# Reading the interface between a minibinder and a death domain-containing protein

Target sequence: MDPLTPFDDDLIEQAAAEAGLDAVTLRERLVDHHDHAATTPGIDELVMEWRRFLPYEPLVERTADAYLLAVESSIWTEFGQQLSLSDTELRAIKSVHDAQARRVVDGSNFDGYDAMVLRR

Starting binder sequence: MPLSLEEKLQAMGRRILRRYSPKYDPLFRPLTPKEIAEIKKGPTAYSAYKIAYKIVERRIKEEERRRQ

A model of the two together, with the target as the first chain:
Amino acid sequence: MDPLTPFDDDLIEQAAAEAGLDAVTLRERLVDHHDHAATTPGIDELVMEWRRFLPYEPLVERTADAYLLAVESSIWTEFGQQLSLSDTELRAIKSVHDAQARRVVDGSNFDGYDAMVLRR
Amino acid sequence: MPLSLEEKLQAMGRRILRRYSPKYDPLFRPLTPKEIAEIKKGPTAYSAYKIAYKIVERRIKEEERRRQ
Repeated sequence: MDPLTPFDDDLIEQAAAEAGLDAVTLRERLVDHHDHAATTPGIDELVMEWRRFLPYEPLVERTADAYLLAVESSIWTEFGQQLSLSDTELRAIKSVHDAQARRVVDGSNFDGYDAMVLRR
Repeated sequence: MPLSLEEKLQAMGRRILRRYSPKYDPLFRPLTPKEIAEIKKGPTAYSAYKIAYKIVERRIKEEERRRQ
């Protein structure tokens, strides 16, 4: 299945335009984030471990296609560093995740955290 | 009563072993203080998990070598 299945195409196009990025590039960076999160052992196990390890509940919503997570901003910063993302690329990726999550659940579920959407 | 950080890391190690290879679950030994310190170098819950996974992976590869 396409790792971008949880994301609406119009949100990706809008974020790319706002960031001054080519939309194909932003799609590739979104896939890179997904693939990094899915490395050893996989997204289901990462989500389960975060639910057990973190001092708060990171799983905001589980849909047929996605986990919607509330994560500390440091987790996004670490992804950016490990993937060698520019600040512009990281902000664009985060904005797509946030916009998509807010189409599914009320934004108050993410107060104090950043949204992250992982394909299930 | 909530688990301490060390207790959480020990449980994480056992869960990783169980998922990596169920046949090795009876072989799990507690993570050593050095291994715990290595995991704590991870700045986030993401890196802590990845470091713990590599530690368990090393243990399994060593055990597989011994059985050959």

The target is a death domain-containing protein from Haloarculaceae, possibly just one domain of it, and the binder has 68 residues. All structures here are computed, so every effect on binding is a prediction rather than a measurement.

The target site includes a loop from Thr39 to Gly42, a helical stretch bearing Glu45, Leu46, Glu49, Trp50, Arg52 and Phe53, and a patch around Ile75, Glu78 and Phe79. The binder meets it with helix 1, helix 4 and the loop leading into helix 4. Each trial mutates the running best, initially the starting binder, and is compared with it.

## Helix 4 across the middle of the site

The first trial, p.Lys50Leu, replaces a binder lysine that hydrogen-bonds to target Thr39. The modelled interface deteriorates sharply. The variant cannot be placed reliably on the target, so its contacts are unknown, but leucine has no side-chain donor and presumably forfeits that bond.

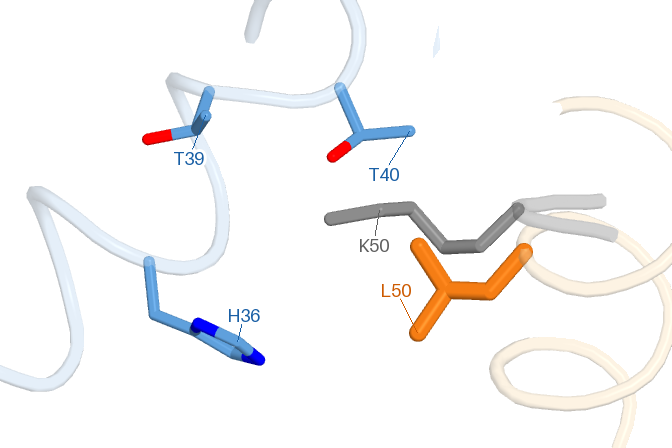
Close-up of p.Lys50Leu, with the old side chain in gray, the new one in orange and target His36, Thr39 and Thr40 in blue. Only one of the repeated predictions is pictured each time, with dashes for its possible hydrogen bonds; the discussion ignores those that don't recur across predictions.

In p.Tyr49Trp/p.Tyr53Phe, two binder aromatics change: Tyr49 rests against target Pro41, Leu46 and Glu49, and Tyr53 against target Thr40 and Pro41. The pair is predicted to diminish binding. No dependable arrangement emerges, leaving open whether the larger ring, the missing hydroxyls or both are responsible.

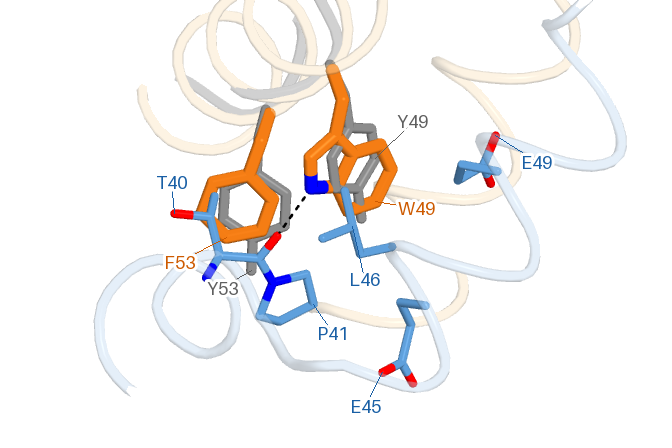
The p.Tyr49Trp/p.Tyr53Phe mutations beside target Thr40, Pro41, Leu46 and Glu49.

Next, p.Tyr46Val/p.Tyr49Phe removes the hydroxyl from binder Tyr49 and shrinks binder Tyr46, which hydrogen-bonds to target His36 and nestles among target His36, Leu46, Trp50 and Phe79. This variant is predicted to bind more weakly, and its position is uncertain. Valine may leave the pocket underfilled, although the trial cannot separate the two mutations.

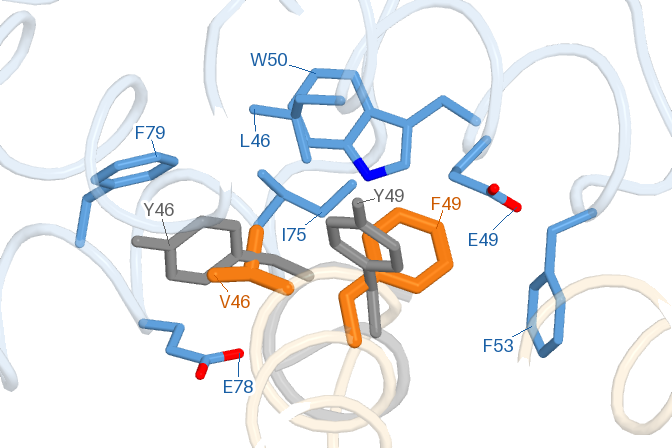
The p.Tyr46Val/p.Tyr49Phe mutations with target Leu46, Glu49, Trp50 and Phe79.

The p.Ser47Thr/p.Lys50Met trial alters two hydrogen-bonding binder residues, Ser47 at target Glu78 and Lys50 at target Thr39. Predicted binding falls steeply, with no trustworthy model of the complex. Methionine, like leucine, lacks lysine's charged amine, which suggests a shared cause, though threonine's extra methyl could contribute.

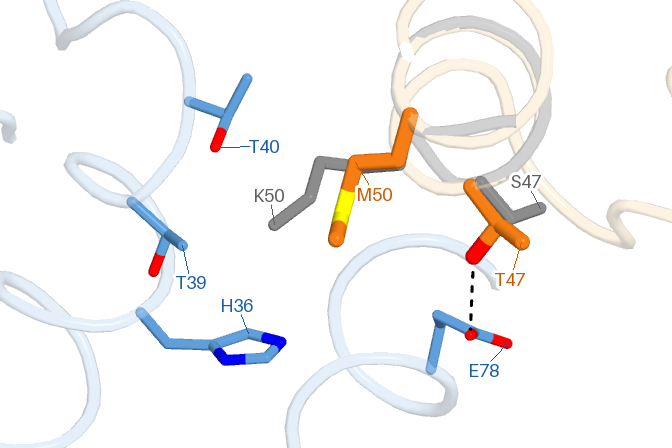
The p.Ser47Thr/p.Lys50Met mutations near target Thr39, Thr40 and Glu78.

With p.Tyr46Trp, the binder tyrosine bonded to target His36 and lying against target Leu46, Trp50 and Phe79 changes alone. The modelled interface improves, and this becomes the running best. Tryptophan gives up the bonds to target His36 but retains the packing, reaches target Ala37 and Glu78, and hydrogen-bonds to target Gln82. Its broader ring probably fills the pocket more fully. Nearby, the binder's Ala45 backbone bonds to target Trp50, while binder Tyr49 leaves target Pro41 and bonds to the target's Thr40 backbone.

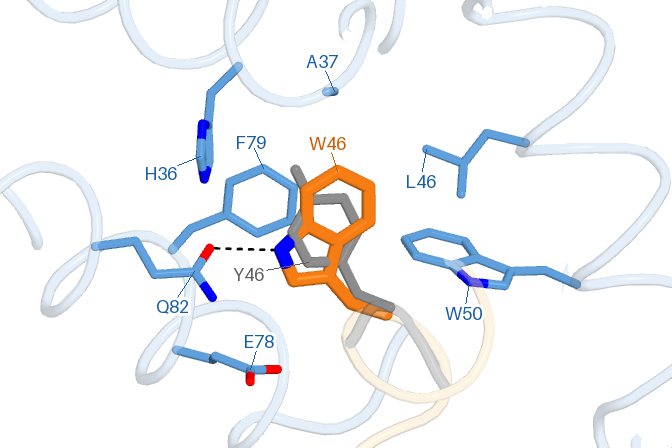
The p.Tyr46Trp mutation among target His36, Ala37, Leu46, Trp50, Glu78, Phe79 and Gln82.

The neighbouring p.Ala45Trp enlarges a binder alanine that touches target Phe53 and Leu54, besides making that backbone bond to target Trp50. It is predicted to diminish binding greatly. Without a credible bound structure the cause is uncertain, but an indole may not fit where a methyl group already meets the target.

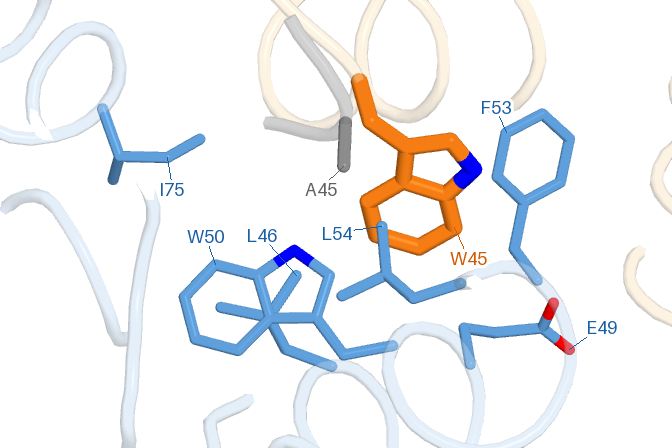
The p.Ala45Trp mutation beside target Trp50, Phe53 and Leu54.

In p.Pro43Val/p.Tyr49Arg, binder Pro43 only grazes target Glu78, whereas binder Tyr49 lies against target Thr40, Leu46 and Glu49 and bonds to the Thr40 backbone. The modelled interface deteriorates severely, and the binder's placement is unresolved. Arginine may substitute poorly for a ring despite the nearby acids, or losing proline may loosen the binder's loop.

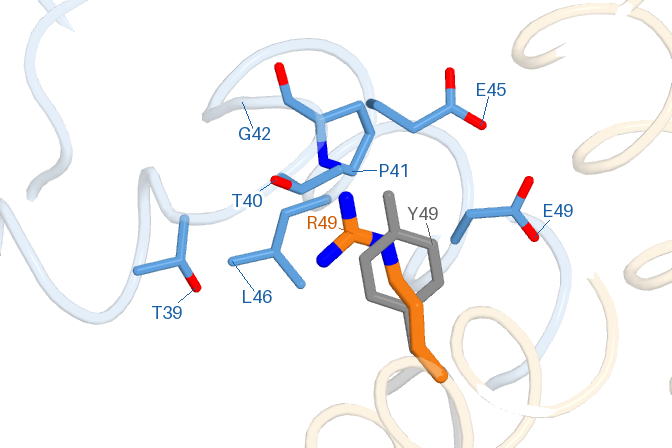
The p.Tyr49Arg mutation with target Thr40, Pro41, Glu45, Leu46 and Glu49.

## Helix 1 along the target's glutamates and Phe53

The p.Lys8Ile/p.Arg19Glu trial replaces two basic binder residues. Lys8 lies against target Phe53 and bonds to its backbone, while Arg19 touches target Glu45 and forms a salt bridge with target Glu49. The variant is predicted to bind far more weakly, with no convincing docked arrangement. Glutamate would plausibly repel both target acids, and isoleucine cannot make lysine's hydrogen bond.

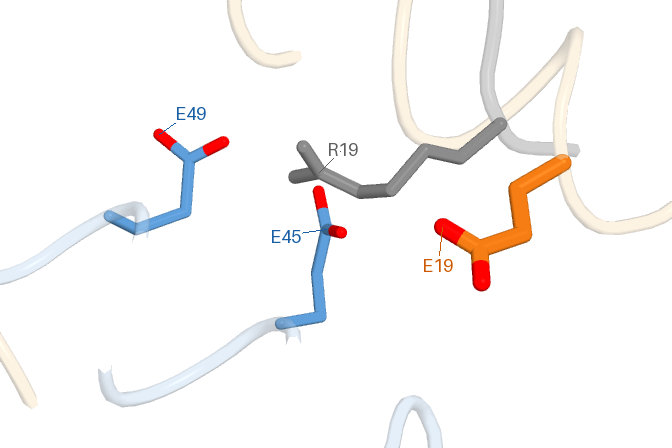
The p.Arg19Glu mutation beside target Glu45 and Glu49.

In p.Leu9Trp/p.Arg19His, the same binder arginine changes along with binder Leu9, which contacts target Phe53. The combination is predicted to diminish binding. Binder Trp9 still meets target Phe53 without finding another partner, and binder His19 hydrogen-bonds to target Glu45 but makes no salt bridge. A shorter, mostly neutral side chain may suit this acidic patch less well, though tryptophan could share the cost.

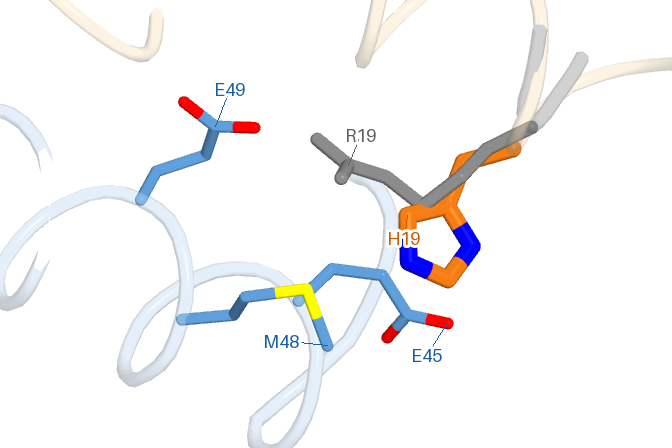
The p.Arg19His mutation near target Glu45, Met48 and Glu49.

Binder Arg15, replaced in p.Arg15Ile, forms a salt bridge with target Glu49 while lying against the similarly charged target Arg52. The modelled interface deteriorates drastically. The new contacts cannot be read with confidence, but losing the salt bridge probably outweighs any relief from repulsion.

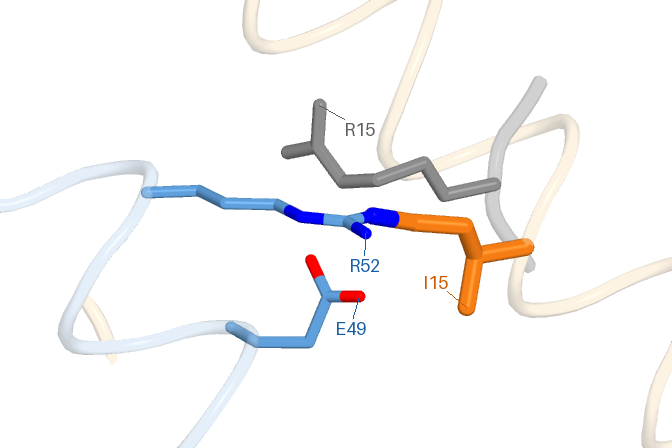
The p.Arg15Ile mutation with target Glu49 and Arg52.

The p.Leu9Ile/p.Ala45Gln trial changes two binder residues that touch target Phe53, with Ala45 also meeting target Leu54 and bonding through its backbone to target Trp50. Weaker binding is predicted. Binder Ile9 keeps its contact, while binder Gln45 bonds to target Trp50 and retains target Phe53 but loses target Leu54. Binder Tyr49 regains target Pro41 but parts from target Leu46 and its bond to target Thr40, and binder Tyr53 leaves target Pro41. The longer glutamine may displace helix 4, although its effect is not isolated.

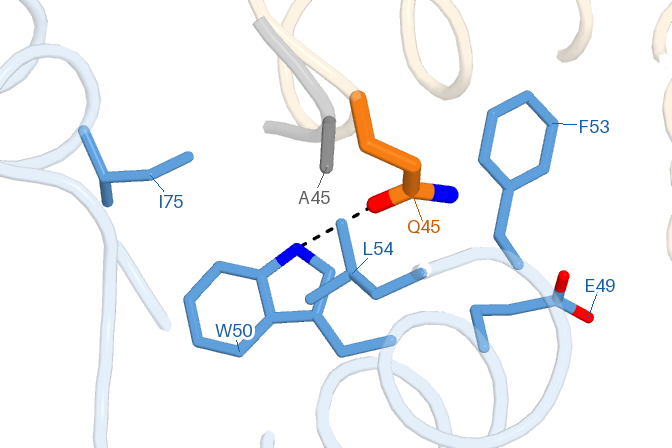
The p.Ala45Gln mutation among target Trp50, Phe53 and Leu54.

## Helix 4 and its entry loop

Farther along helix 4, p.Arg59Gln replaces a binder residue with no consistent target contact. Predicted binding is essentially unchanged, and the mutation is not kept. Glutamine also stays clear of the target, which probably explains the indifference. A hydrogen bond appears between binder Lys50 and target Gln82, without evident benefit.

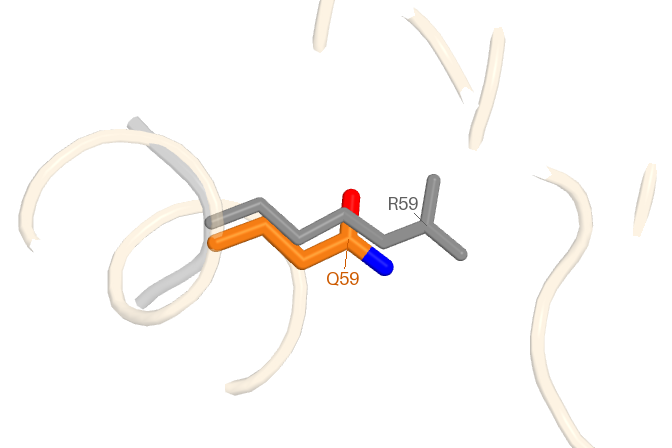
The p.Arg59Gln mutation, with no target residue close enough to draw.

In the binder's loop, p.Thr44Asn replaces a threonine that fits against target Ser74, Ile75 and Glu78 and hydrogen-bonds to Glu78. The modelled interface deteriorates. Asparagine bonds to the target's Ser74 backbone but lets go of target Glu78. Binder Trp46 and Tyr49 pick up some packing, yet the bonds from binder Ala45 to target Trp50 and binder Tyr49 to target Thr40 disappear. Threonine's compact hydroxyl and methyl seem to seat the start of helix 4 better.

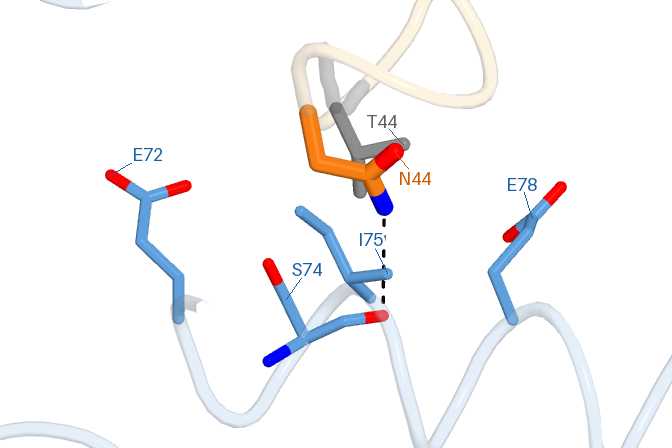
The p.Thr44Asn mutation beside target Ser74, Ile75 and Glu78.

Then comes p.Ala48Ile/p.Tyr49Phe. Binder Ala48 touches target Phe53, and binder Tyr49 contacts target Thr40, Leu46 and Glu49, bonding to the Thr40 backbone. The pair is predicted to boost binding greatly and joins Trp46 in the running best. Binder Ile48 stays against target Phe53, while binder Phe49 settles among target Pro41, Glu45, Leu46 and Glu49. Binder Lys50 now bonds to target Thr39 and the target's Thr40 backbone, and binder Leu9 leaves target Phe53.

Isoleucine may cover more of the target's ring, and removing the tyrosine hydroxyl may free the target loop for lysine, but neither mutation can take sole credit. Phenylalanine also appeared in the weaker-scoring Val46 variant, a reminder that a mutation cannot be judged apart from its companions.

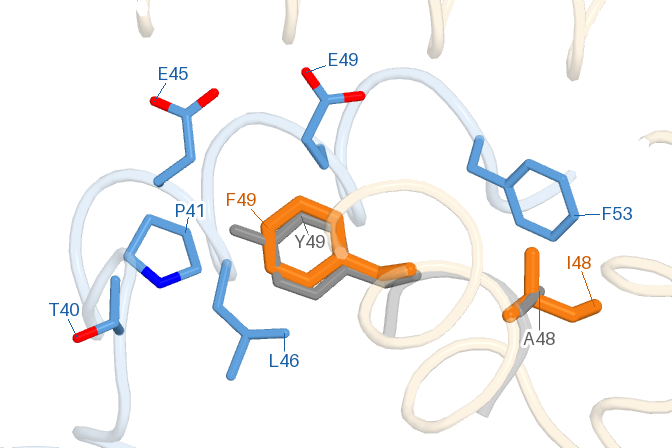
The p.Ala48Ile/p.Tyr49Phe mutations with target Pro41, Glu45, Leu46, Glu49 and Phe53.

The p.Ile48Val/p.Phe49Trp trial revisits both binder positions, with Ile48 on target Phe53 and Phe49 among target Pro41, Glu45, Leu46 and Glu49. This variant is predicted to bind more weakly. Valine still touches target Phe53, but tryptophan leaves target Pro41 and Glu45 to hydrogen-bond with target Thr40. Binder Arg19 reaches target Pro41, and binder Lys50 exchanges its bonds to the target loop for one to target Gln82. A ring with a donor may again compete with lysine for the loop, though the smaller valine could also matter.

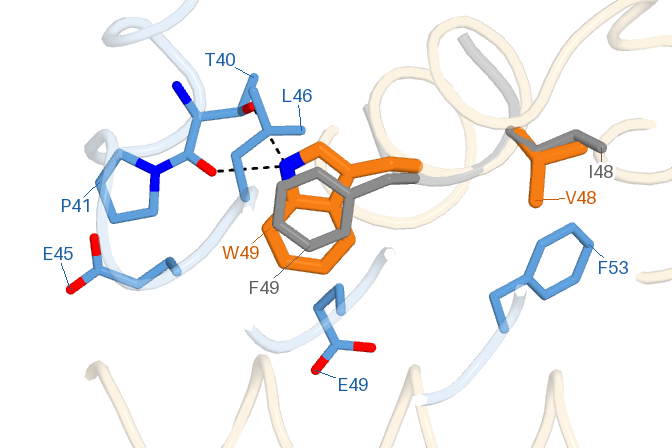
The p.Ile48Val/p.Phe49Trp mutations near target Thr40, Pro41, Leu46, Glu49 and Phe53.

## The middle of helix 1

Neither binder residue changed in p.Gly13Ala/p.Ile16Leu makes a lasting target contact. The modelled interface improves, and both mutations are carried forward. Binder Ala13 remains out of contact, and binder Leu16 just brushes target Pro41 and Glu49. Binder Met12 gains contact with target Glu49, and the binder's Ser47 backbone bonds to target Glu78. These modest changes may not explain the gain fully. Alanine and leucine favor helices more than glycine and isoleucine do, so a steadier helix 1 is plausible.

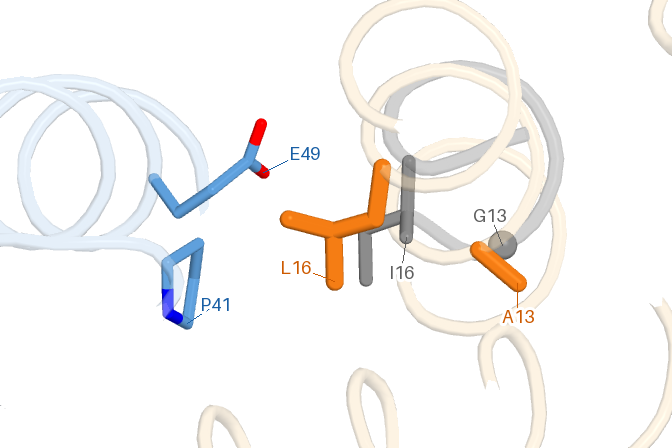
The p.Gly13Ala/p.Ile16Leu mutations with target Pro41 and Glu49.

In p.Arg15Lys/p.Arg19Phe, binder Arg15 starts out salt-bridged to target Glu49 and close to target Arg52, while binder Arg19 leans on target Glu45. The pair is predicted to diminish binding substantially. Binder Lys15 loses the salt bridge yet remains beside the target's positive charge, and binder Phe19 lies against target Pro41 and Glu45. Binder Leu9 returns to target Phe53, but the binder's Ser47 backbone bond is lost. As with isoleucine at position 15, the missing bridge is a likely cause, although removing the charge at binder position 19 may contribute.

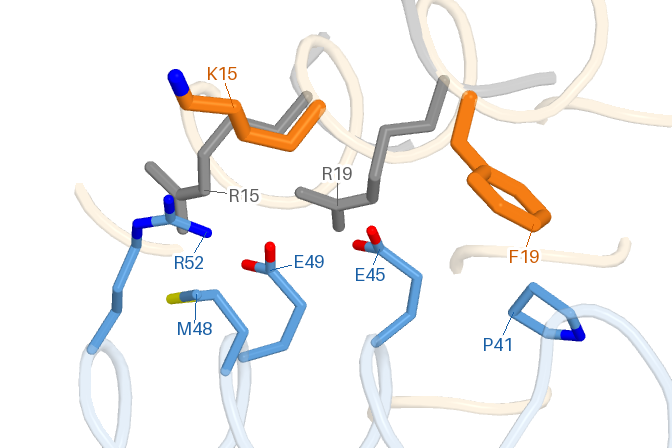
The p.Arg15Lys/p.Arg19Phe mutations among target Pro41, Glu45, Glu49 and Arg52.

## What the target asks of a binder

The best design overall carries p.Gly13Ala/p.Ile16Leu/p.Tyr46Trp/p.Ala48Ile/p.Tyr49Phe. It is predicted to bind far more tightly than the starting binder, and its interface is modelled with confidence.

Final binder sequence: MPLSLEEKLQAMARRLLRRYSPKYDPLFRPLTPKEIAEIKKGPTAWSIFKIAYKIVERRIKEEERRRQ

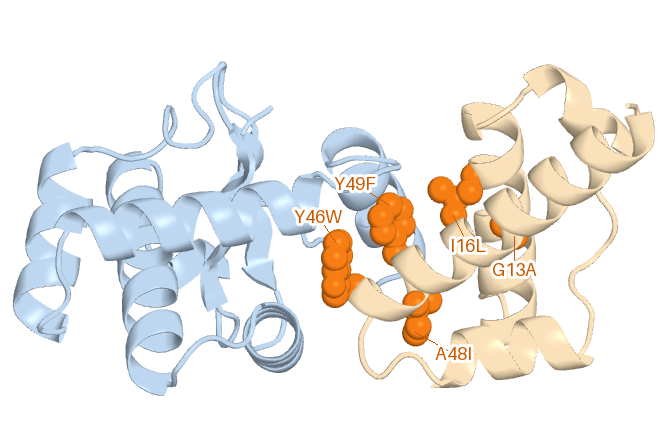
The whole final complex, with the target in pale blue, the binder in pale orange and side chains that differ from the start as orange spheres.

The predictions favor a core built on helix 4: tryptophan at binder position 46 in the pocket lined by target His36, Leu46, Trp50 and Phe79, with a small alanine at binder position 45. Binder Ile48 and Phe49 are favored together, the first against target Phe53 and the second between target Pro41 and Leu46. Binder Leu5, Lys8 and Met12 add cover on target Phe53, and binder Tyr53 rests on the target loop.

Around this core, the models prefer specific polar partners: binder Thr44 and Ser47 for target Glu78, binder Lys50 for target Thr39 and Thr40, and binder Arg15 for target Glu49. Binder Arg19 near target Glu45 also appears worth keeping, although it changes only alongside other residues. The helix-friendly binder pair Ala13 and Leu16 is favored despite little direct contact.

The predictions argue against bulk at binder position 45, nonpolar replacements for binder Lys50, asparagine at binder position 44 and losing the binder's Arg15 salt bridge. On less direct evidence from paired mutations, they also discourage a small residue at binder position 46, tryptophan or arginine at binder position 49, and negative charge facing the target's glutamates.